Side-chain changes in a nanobody against a bacterial toxin

The target was the cytotoxic translational repressor of a toxin-antitoxin stability system from Eubacteriales.

Target sequence: MRFVTTEKFERSFNRLSNQHALAVEKAIRMLTENTKHPSLRVKRVKGTKDIWEASATRSLRITFRFLAPDLIQLRNVGTHEQVFRPPY

Starting nanobody, numbered sequentially along the chain: EVQLVESGGGLVQPGGSLTLSCAASGSTSGIRLMAWYRQAPGKKRELVAGIRTNGRTLPMDSVKGRFTISRDNAKNSVYLQMNSLRAEDTAVYYCAAHNNVSQAGPPDYWGQGTLVTVSS

The predicted pose of the binder on its target:
């Protein structure tokens, strides 16, 4: 599984502490290995057609969508309140 | 295309210091992260240090603060200052560039490598 990022993801990622950035890096690596990994708790974002969420920590979420069967687009990262706002 | 050219490798005594340089050229506007990797004989290539275009460095435990990465945006270059060198630091050092802020995926571009030998 390959990935690309949006500008929003980049800005949000760059604001994270080092500790949170490391947790997000681990979660991204796990997503690329297996999007169904249980610890990621991947699920579709309610009210959207094609937006998914994964958990990097208890409080940090990554939003993403599939651009192709082998390609995901990472869209935003942050707390629930920060990421669960359109356009996700 | 991006081309990465390393320089500064060589023979150095234990406890010594060395500065590696990597210059990026070509279509560099998409680069978000530059990093140094190393590969010792018989070992897998491992991440040593990285720096994002915003200047933020990646935290790495493998060198315990002995190596410092820095960048010069005007020259599209990154530098690896290696201090307190040990025999186990002997490796080919590779510059790499990522089009993503995340290091989770493989680098998009690699340099040719520069050999560092730490030996008496």
């Amino acid at each position: 599984m390959r990935f690309v990022t949006t500008e929003k993801f980049e800005r949000s990622f760059n604001r994270l502490s080092n500790q949170h950035a490391l947790a997000v890096e681990k979660a991204i690596r796990m997503l690329t290995e297996n999007t169904k990994h249980p610890s990621l708790r991947v699920k579709r974002v309610k009210g959207t057609k094609d937006i998914w969420e994964a958990s990097a920590t208890r409080s940090l979420r990554i939003t993403f969508r599939f651009l192709a069967p082998d390609l995901i687009q990472l869209r935003n990262v942050g707390t629930h309140e920060q990421v669960f706002r359109p356009p996700y | 295309e991006v081309q990465l050219v390393e320089s500064g490798g060589g023979l150095v005594q234990p406890g010594g210091s060395l500065t590696l340089s990597c210059a990026a050229s070509g279509s560099t506007s998409g680069i978000r992260l530059m990093a140094w990797y190393r590969q010792a004989p018989g070992k897998k290539r491992e991440l040593v240090a990285g720096i994002r275009t915003n200047g933020r460095t990646l935290p790495m435990d493998s060198v315990k603060g002995r190596f410092t990465i820095s960048r010069d945006n005007a020259k599209n270059s990154v530098y690896l200052q290696m201090n307190s060198l040990r025999a186990e630091d002997t490796a080919v050092y590779y510059c790499a560039a990522h089009n993503n802020v995340s290091q989770a995926g493989p680098p998009d571009y690699w340099g040719q490598g520069t050999l560092v030998t730490v030996s008496s």

All structures and effects on binding were computed, not measured, and may be mistaken.

The first mutant was Arg32Tyr + Ser102Glu. In the binder, Arg32 of CDR1 had formed a salt bridge with target Glu10, while Ser102 of CDR3 lay against target Phe3 and hydrogen-bonded to Glu25. The pair was predicted to be very damaging. The model could not place the binder reliably, but a glutamate at 102 may have been repelled by target Glu25.

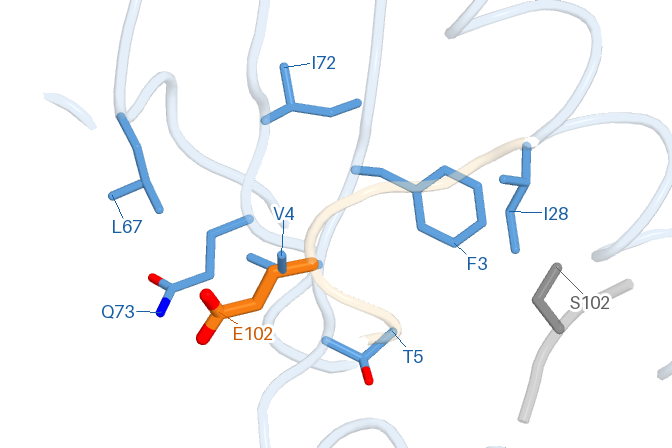
Ser102Glu overlaid on the starting pose, with the old side chain gray, the new one orange and target residues, including Phe3 and Ile28, blue. Throughout, dashed lines are the polar contacts of just the one model drawn; the text counts only contacts that most of the models share.

Pro59Ala + Ala104Trp altered a CDR2 proline that touched target Leu22 and a CDR3 alanine nestled against target Phe3, Ile28 and Arg29. By the model, this mutant was less likely to bind. Its pose was uncertain, though tryptophan was plausibly too large for the alanine's space.

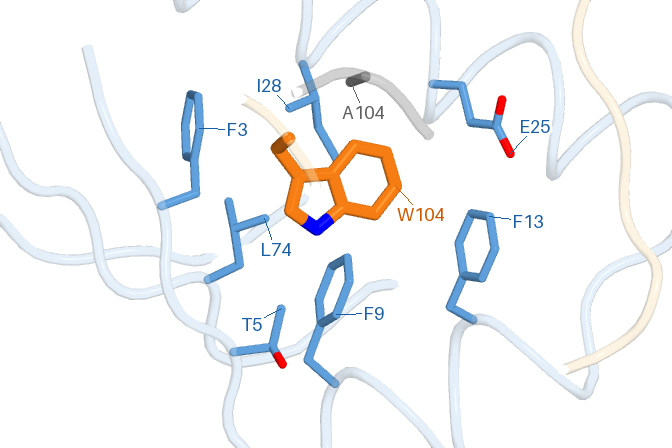
Ala104Trp among target Phe3, Phe13, Glu25 and Ile28.

Arg32Tyr + Pro59Tyr + Val101Phe put an aromatic ring in each binder loop. Arg32 had paired with target Glu10, Pro59 had touched Leu22, and Val101 had rested on Glu10 and Phe13. The model rated the combination far less likely to bind. With no dependable complex to inspect, the loss could not be assigned to any one ring.

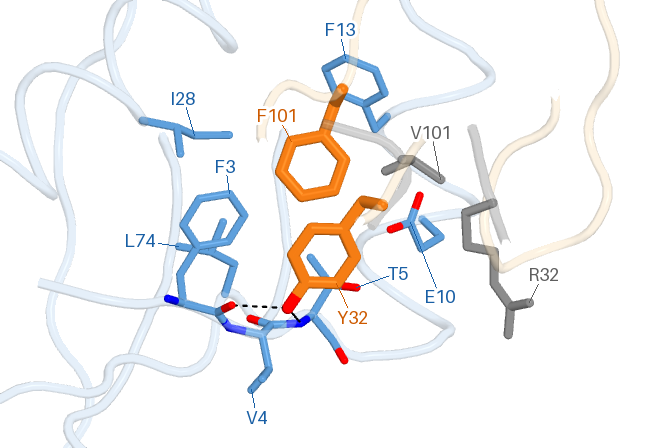
Val101Phe and Arg32Tyr near target Thr5, Glu10 and Phe13.

Arg32Tyr + Gln103His + Ala104Glu replaced the partner of target Glu10, a glutamine whose backbone hydrogen-bonded to target Glu25, and the alanine beside target Ile28. These changes were predicted to be severely damaging. No clear binding mode emerged, but Glu104 may have brought an unwelcome charge into largely nonpolar surroundings.

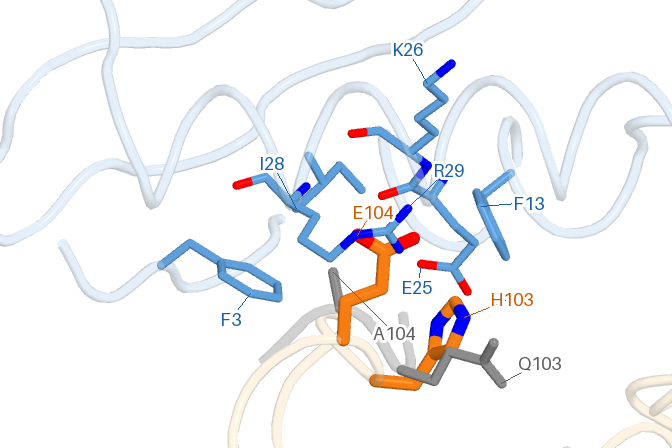
Ala104Glu and Gln103His overlaid on the starting pose, with target Glu25, Ile28 and Arg29.

Next came Arg56Lys + Val101Leu + Gly105Gln. Arg56 in CDR2 had hydrogen-bonded to the target backbone at Asn14 and Leu16, Val101 had met target Glu10 and Phe13, and Gly105 had grazed Phe3. Binding became much less likely, by the model, and the pose was unresolved. One possible cause was that lysine cannot span backbone carbonyls as arginine's broad guanidinium group can.

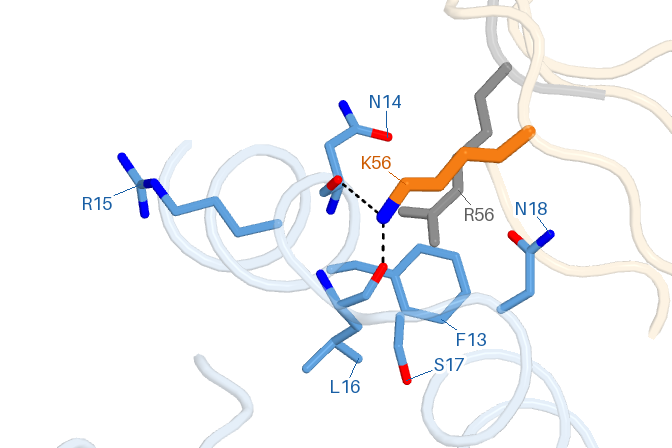
Arg56Lys beside target Asn14, Leu16 and Ser17.

Arg32Gly + Asn54Ser + Asn100Gln removed the salt bridge to target Glu10 and changed two binder asparagines: Asn54 had brushed target Asn14, and Asn100 had touched Phe3 and hydrogen-bonded to Thr5. The predicted damage was large. The model offered no trustworthy structure, although glycine clearly had no side chain to offer target Glu10.

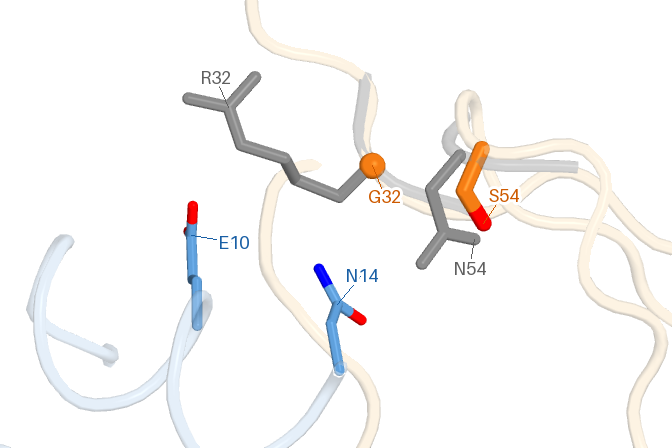
Asn54Ser and Arg32Gly overlaid on the starting pose, with target Glu10 and Asn14.

Asn54Phe + Arg56Ser + Thr57Ile fell entirely within CDR2, where Asn54 and Thr57 had lightly touched target Asn14 and Asn18, respectively, and Arg56 had held the target backbone. This mutant was less likely to bind, by the model, and could not be positioned with confidence. Serine was probably too short to keep the arginine's hydrogen bonds.

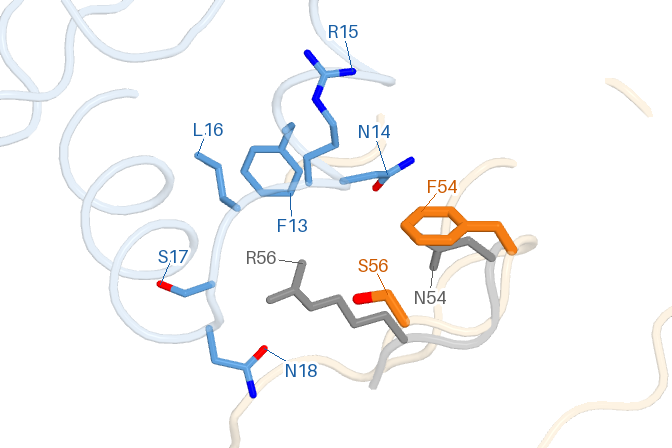
Arg56Ser and Asn54Phe overlaid on the starting pose, with target Asn14, Leu16 and Asn18.

Ser102Pro + Gly105Asn changed the serine that contacted target Phe3 and Glu25 and the glycine that skimmed Phe3. The prediction was strongly damaging, with no settled pose. Proline lacks serine's hydroxyl, and both changes restrict the backbone, so the shape of CDR3 may have suffered.

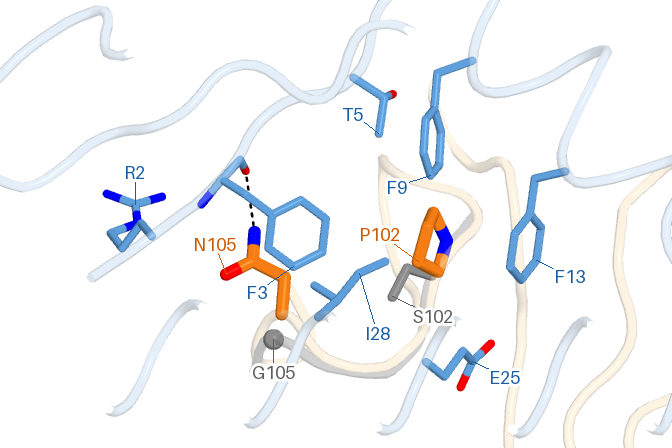
Ser102Pro and Gly105Asn near target Phe3, Phe13 and Glu25.

Arg32Gln + Asn54Asp + Asn100Tyr again replaced the binder residues facing target Glu10, Asn14, and the Phe3 and Thr5 pair. The model judged it far less likely to bind and gave no reliable contacts. Losing a positive charge while adding a negative one may have disfavored the approach to target Glu10.

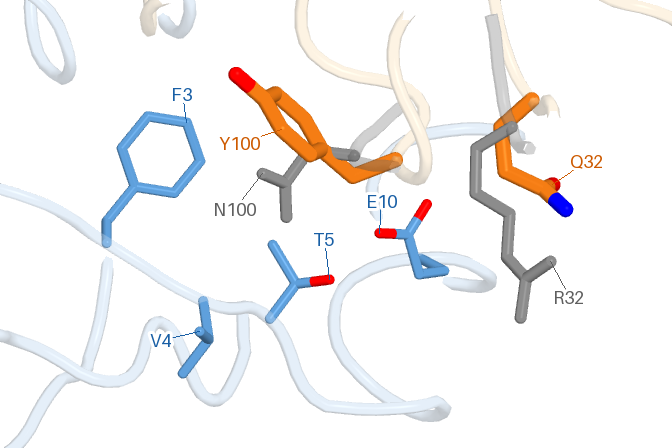
Asn100Tyr and Arg32Gln with target Phe3, Thr5 and Glu10.

Arg56Thr changed only the arginine that bonded to the backbone of target Asn14 and Leu16. On its own, it was predicted to be very damaging. Although the new pose was uncertain, this result isolated position 56 and suggested that the arginine's reach and hydrogen-bond donors mattered. The starting design remained the current lead.

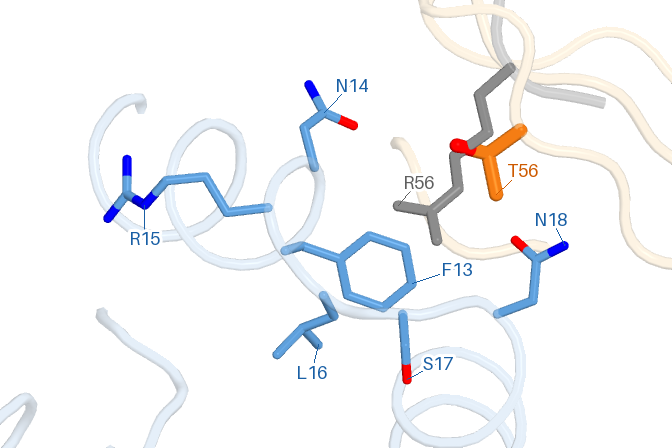
Arg56Thr beside the target stretch from Phe13 to Asn18.

Gly105Ala added a methyl group where the binder had only just reached target Phe3. The change was predicted to be advantageous and became part of the current lead. Ala105 now packed against the Phe3 ring, probably filling a small gap, and it may also have steadied the loop.

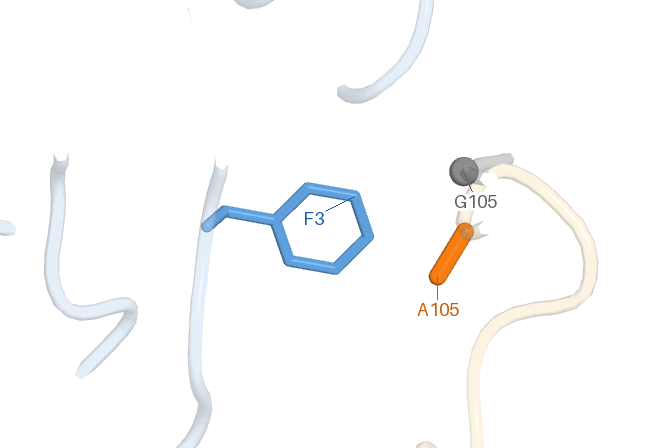
Gly105Ala next to target Phe3.

On that background, Arg52Val + Asn100Trp + Ser102Glu replaced a CDR2 arginine that lay on target Phe13 and formed a salt bridge with Glu25. Asn100 and Ser102 had both touched target Phe3, with the serine also bonding to Glu25. By the model, the mutant was much less likely to bind than the current lead. No firm pose resulted, but taking two polar partners from target Glu25 while adding a nearby acid was a plausible cause.

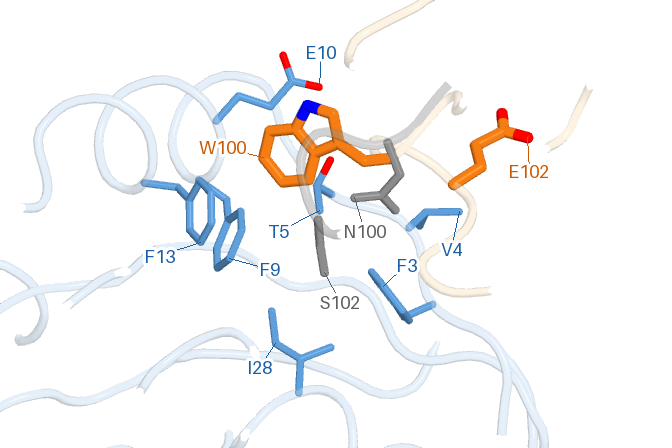
Asn100Trp and Ser102Glu overlaid on the current lead's pose, with target Phe3, Thr5 and Phe13.

Arg52Val + Ser102Tyr exchanged the same two partners of target Glu25 for uncharged residues. Heavy damage was predicted. Tyr102 reached target Phe3, Thr5, Phe9 and Phe13, binder Leu58 met target Leu22, and the Ala104 backbone bonded to Glu25. However, Val52 made no lasting contact, binder Asn100 left target Phe3, and Val101 lost Phe9 and Glu10. The tyrosine may have gained its place at its neighbors' expense.

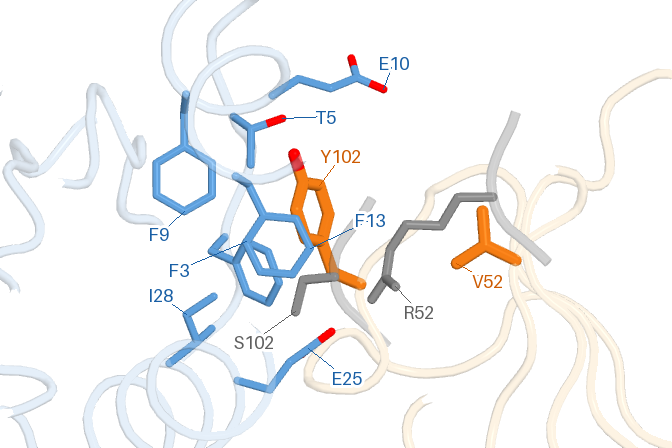
Ser102Tyr and Arg52Val among target Phe3, Phe9, Phe13 and Glu25.

Arg52Lys + Ser102Leu also replaced the arginine on target Phe13 and the serine on Phe3, both bonded to Glu25. The model found this mutant far less likely to bind. Leu102 settled among target Phe3, Phe9, Phe13, Glu25 and Ile28, and the binder's Ala104 backbone bonded to Glu25, but binder Asn100, Val101 and Gln103 each lost some packing. Lys52 kept target Phe13 and hydrogen-bonded to Asn14 without a salt bridge, perhaps leaving its charge poorly compensated.

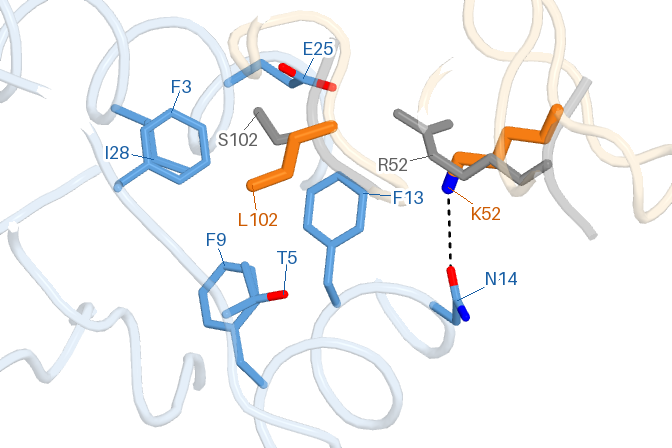
Ser102Leu and Arg52Lys with target Phe3, Phe13, Asn14 and Glu25.

Arg52Trp + Ser102Leu was another substitution of the two binder side chains that had bonded to target Glu25. It was more likely to bind, by the model, and became the current lead. Leu102 filled the same hydrophobic patch, while Trp52 only grazed target Phe13 and Glu25. Binder Leu58 gained target Asn18 and Leu22, and the Ala104 backbone bonded to Glu25, although Arg56 lost its bond to Asn14 and Asn100 left Phe3.

Only position 52 separated this mutant from the previous one, so tryptophan was favored over lysine alongside Leu102. Its sparse contacts did not explain why, though a large neutral ring may have suited the now less polar surroundings.

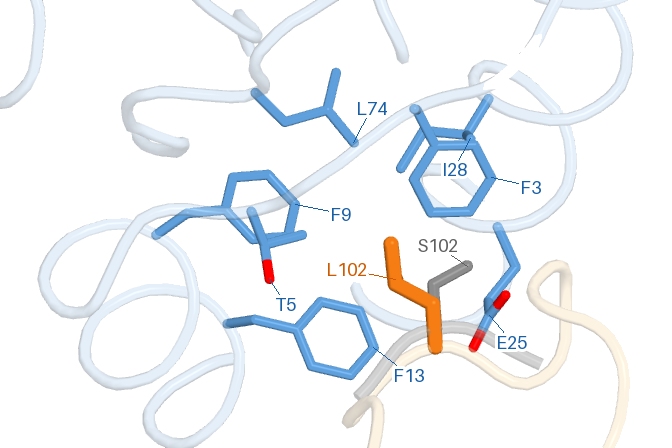
Ser102Leu among target Phe3, Phe9, Phe13, Glu25 and Ile28.

Val101Leu + Ala104Arg enlarged the valine on target Glu10 and Phe13 and the alanine that contacted target Phe3 and Glu25. Together they were predicted to be highly damaging, and the binder found no convincing placement. Crowding at 104 would fit the earlier tryptophan and glutamate results, but Leu101 had also appeared in a disfavored mutant.

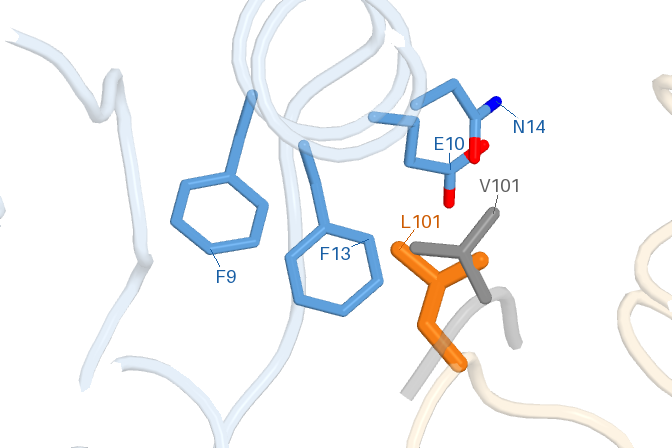
Val101Leu near target Phe9, Glu10 and Phe13.

Arg32Tyr + Asn99His + Val101Phe changed the arginine paired with target Glu10, a CDR3 asparagine with no stable target contact, and the valine on target Glu10 and Phe13. The set was predicted to be advantageous, and all three changes entered the current lead. Tyr32 lay against target Glu10 and hydrogen-bonded to it, Phe101 covered Thr5 as well as Glu10 and Phe13, and His99 made no steady contact. Binder Trp52 now rested on target Phe13, Arg56 bonded to the Ser17 backbone, and Leu58 reached Ala21.

Broader packing probably helped, though no single change could be credited. Tyr32 and Phe101 had fared poorly with Pro59Tyr in the starting design, so their value apparently depended on the residues around them.

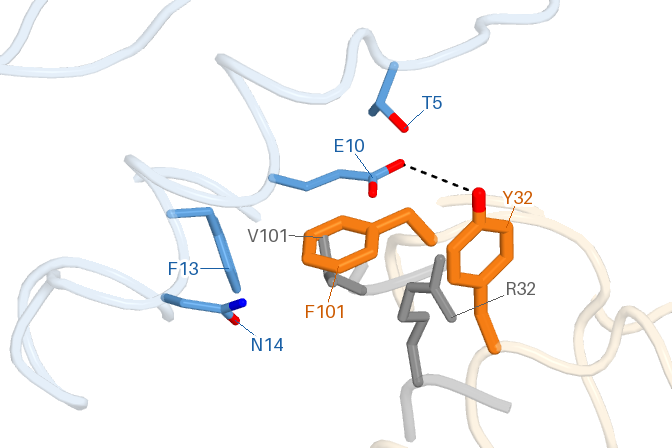
Val101Phe and Arg32Tyr with target Thr5, Glu10, Phe13 and Asn14.

Trp52Arg + Leu58Asn restored arginine in place of the ring on target Phe13 and put a polar residue where leucine had met target Asn18, Ala21 and Leu22. By the model, binding was far less likely, and no pose was secure. Asparagine probably gave up nonpolar packing, and arginine may have suited Leu102 poorly, as lysine seemed to.

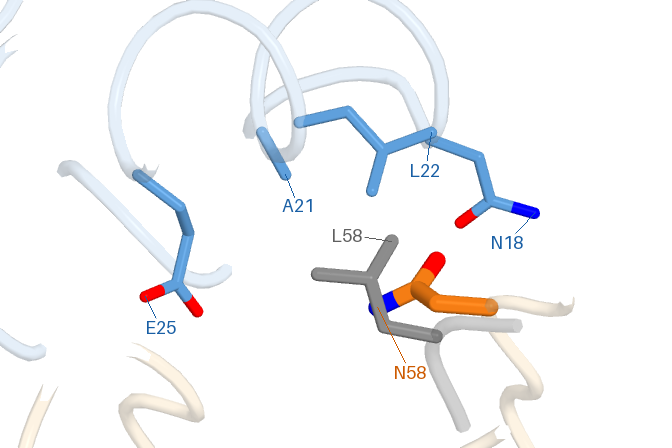
Leu58Asn beside target Asn18, Ala21 and Leu22.

Gln103Ala shortened a binder residue that both leaned on target Glu25 and bonded to it through its own backbone. The change was predicted to be tolerated, with no clear gain, and was not carried forward. Ala103 kept the backbone bond, which may explain the tolerance. Binder Tyr32 lost its contacts with target Glu10, for no evident reason.

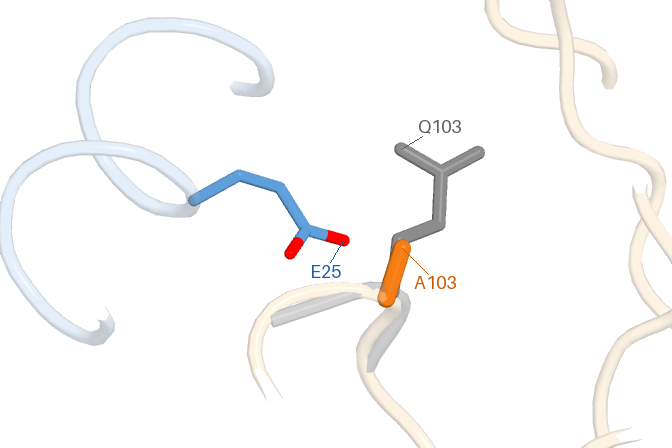
Gln103Ala next to target Glu25.

The best design overall carried Arg32Tyr + Arg52Trp + Asn99His + Val101Phe + Ser102Leu + Gly105Ala. It had a confidently predicted interface and was far more likely to bind than the start, by the model.

Final sequence: EVQLVESGGGLVQPGGSLTLSCAASGSTSGIYLMAWYRQAPGKKRELVAGIWTNGRTLPMDSVKGRFTISRDNAKNSVYLQMNSLRAEDTAVYYCAAHHNFLQAAPPDYWGQGTLVTVSS

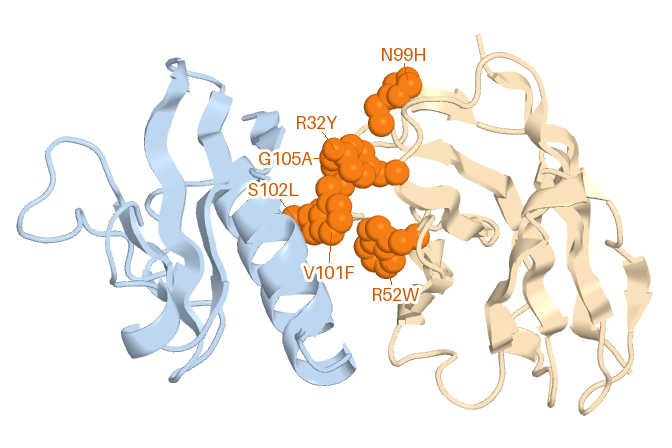
The whole final complex, with the target pale blue, the binder pale orange and side chains that differ from the start as orange spheres.

Taken together, the predictions favored a hydrophobic CDR3 against the target's aromatic patch. Binder Leu102 sat among target Phe3, Phe9, Phe13 and Ile28, with Phe101 beside it and small alanines at 104 and 105 against target Phe3. Only Ala105 showed its predicted benefit as a lone change, and Leu102 was favored only in the company of Trp52, which lay on target Phe13. Nearby, nonpolar Leu58 and framework Met60 of the binder covered target Leu22.

Around this core, the predictions favored well-placed hydrogen bonds: a long arginine at binder position 56 for the target backbone at Phe13, Leu16 and Ser17, Tyr32 for target Glu10, Asn100 for the target Phe3 backbone, and the binder backbone at 103 and 104 for target Glu25. The side chain at 103 mattered little. The clearest thing to avoid was shortening Arg56. On evidence from combined changes only, the model also disfavored glutamate or proline at 102, bulky or charged residues at 104, a polar residue at 58, and a positive charge at 52 alongside Leu102.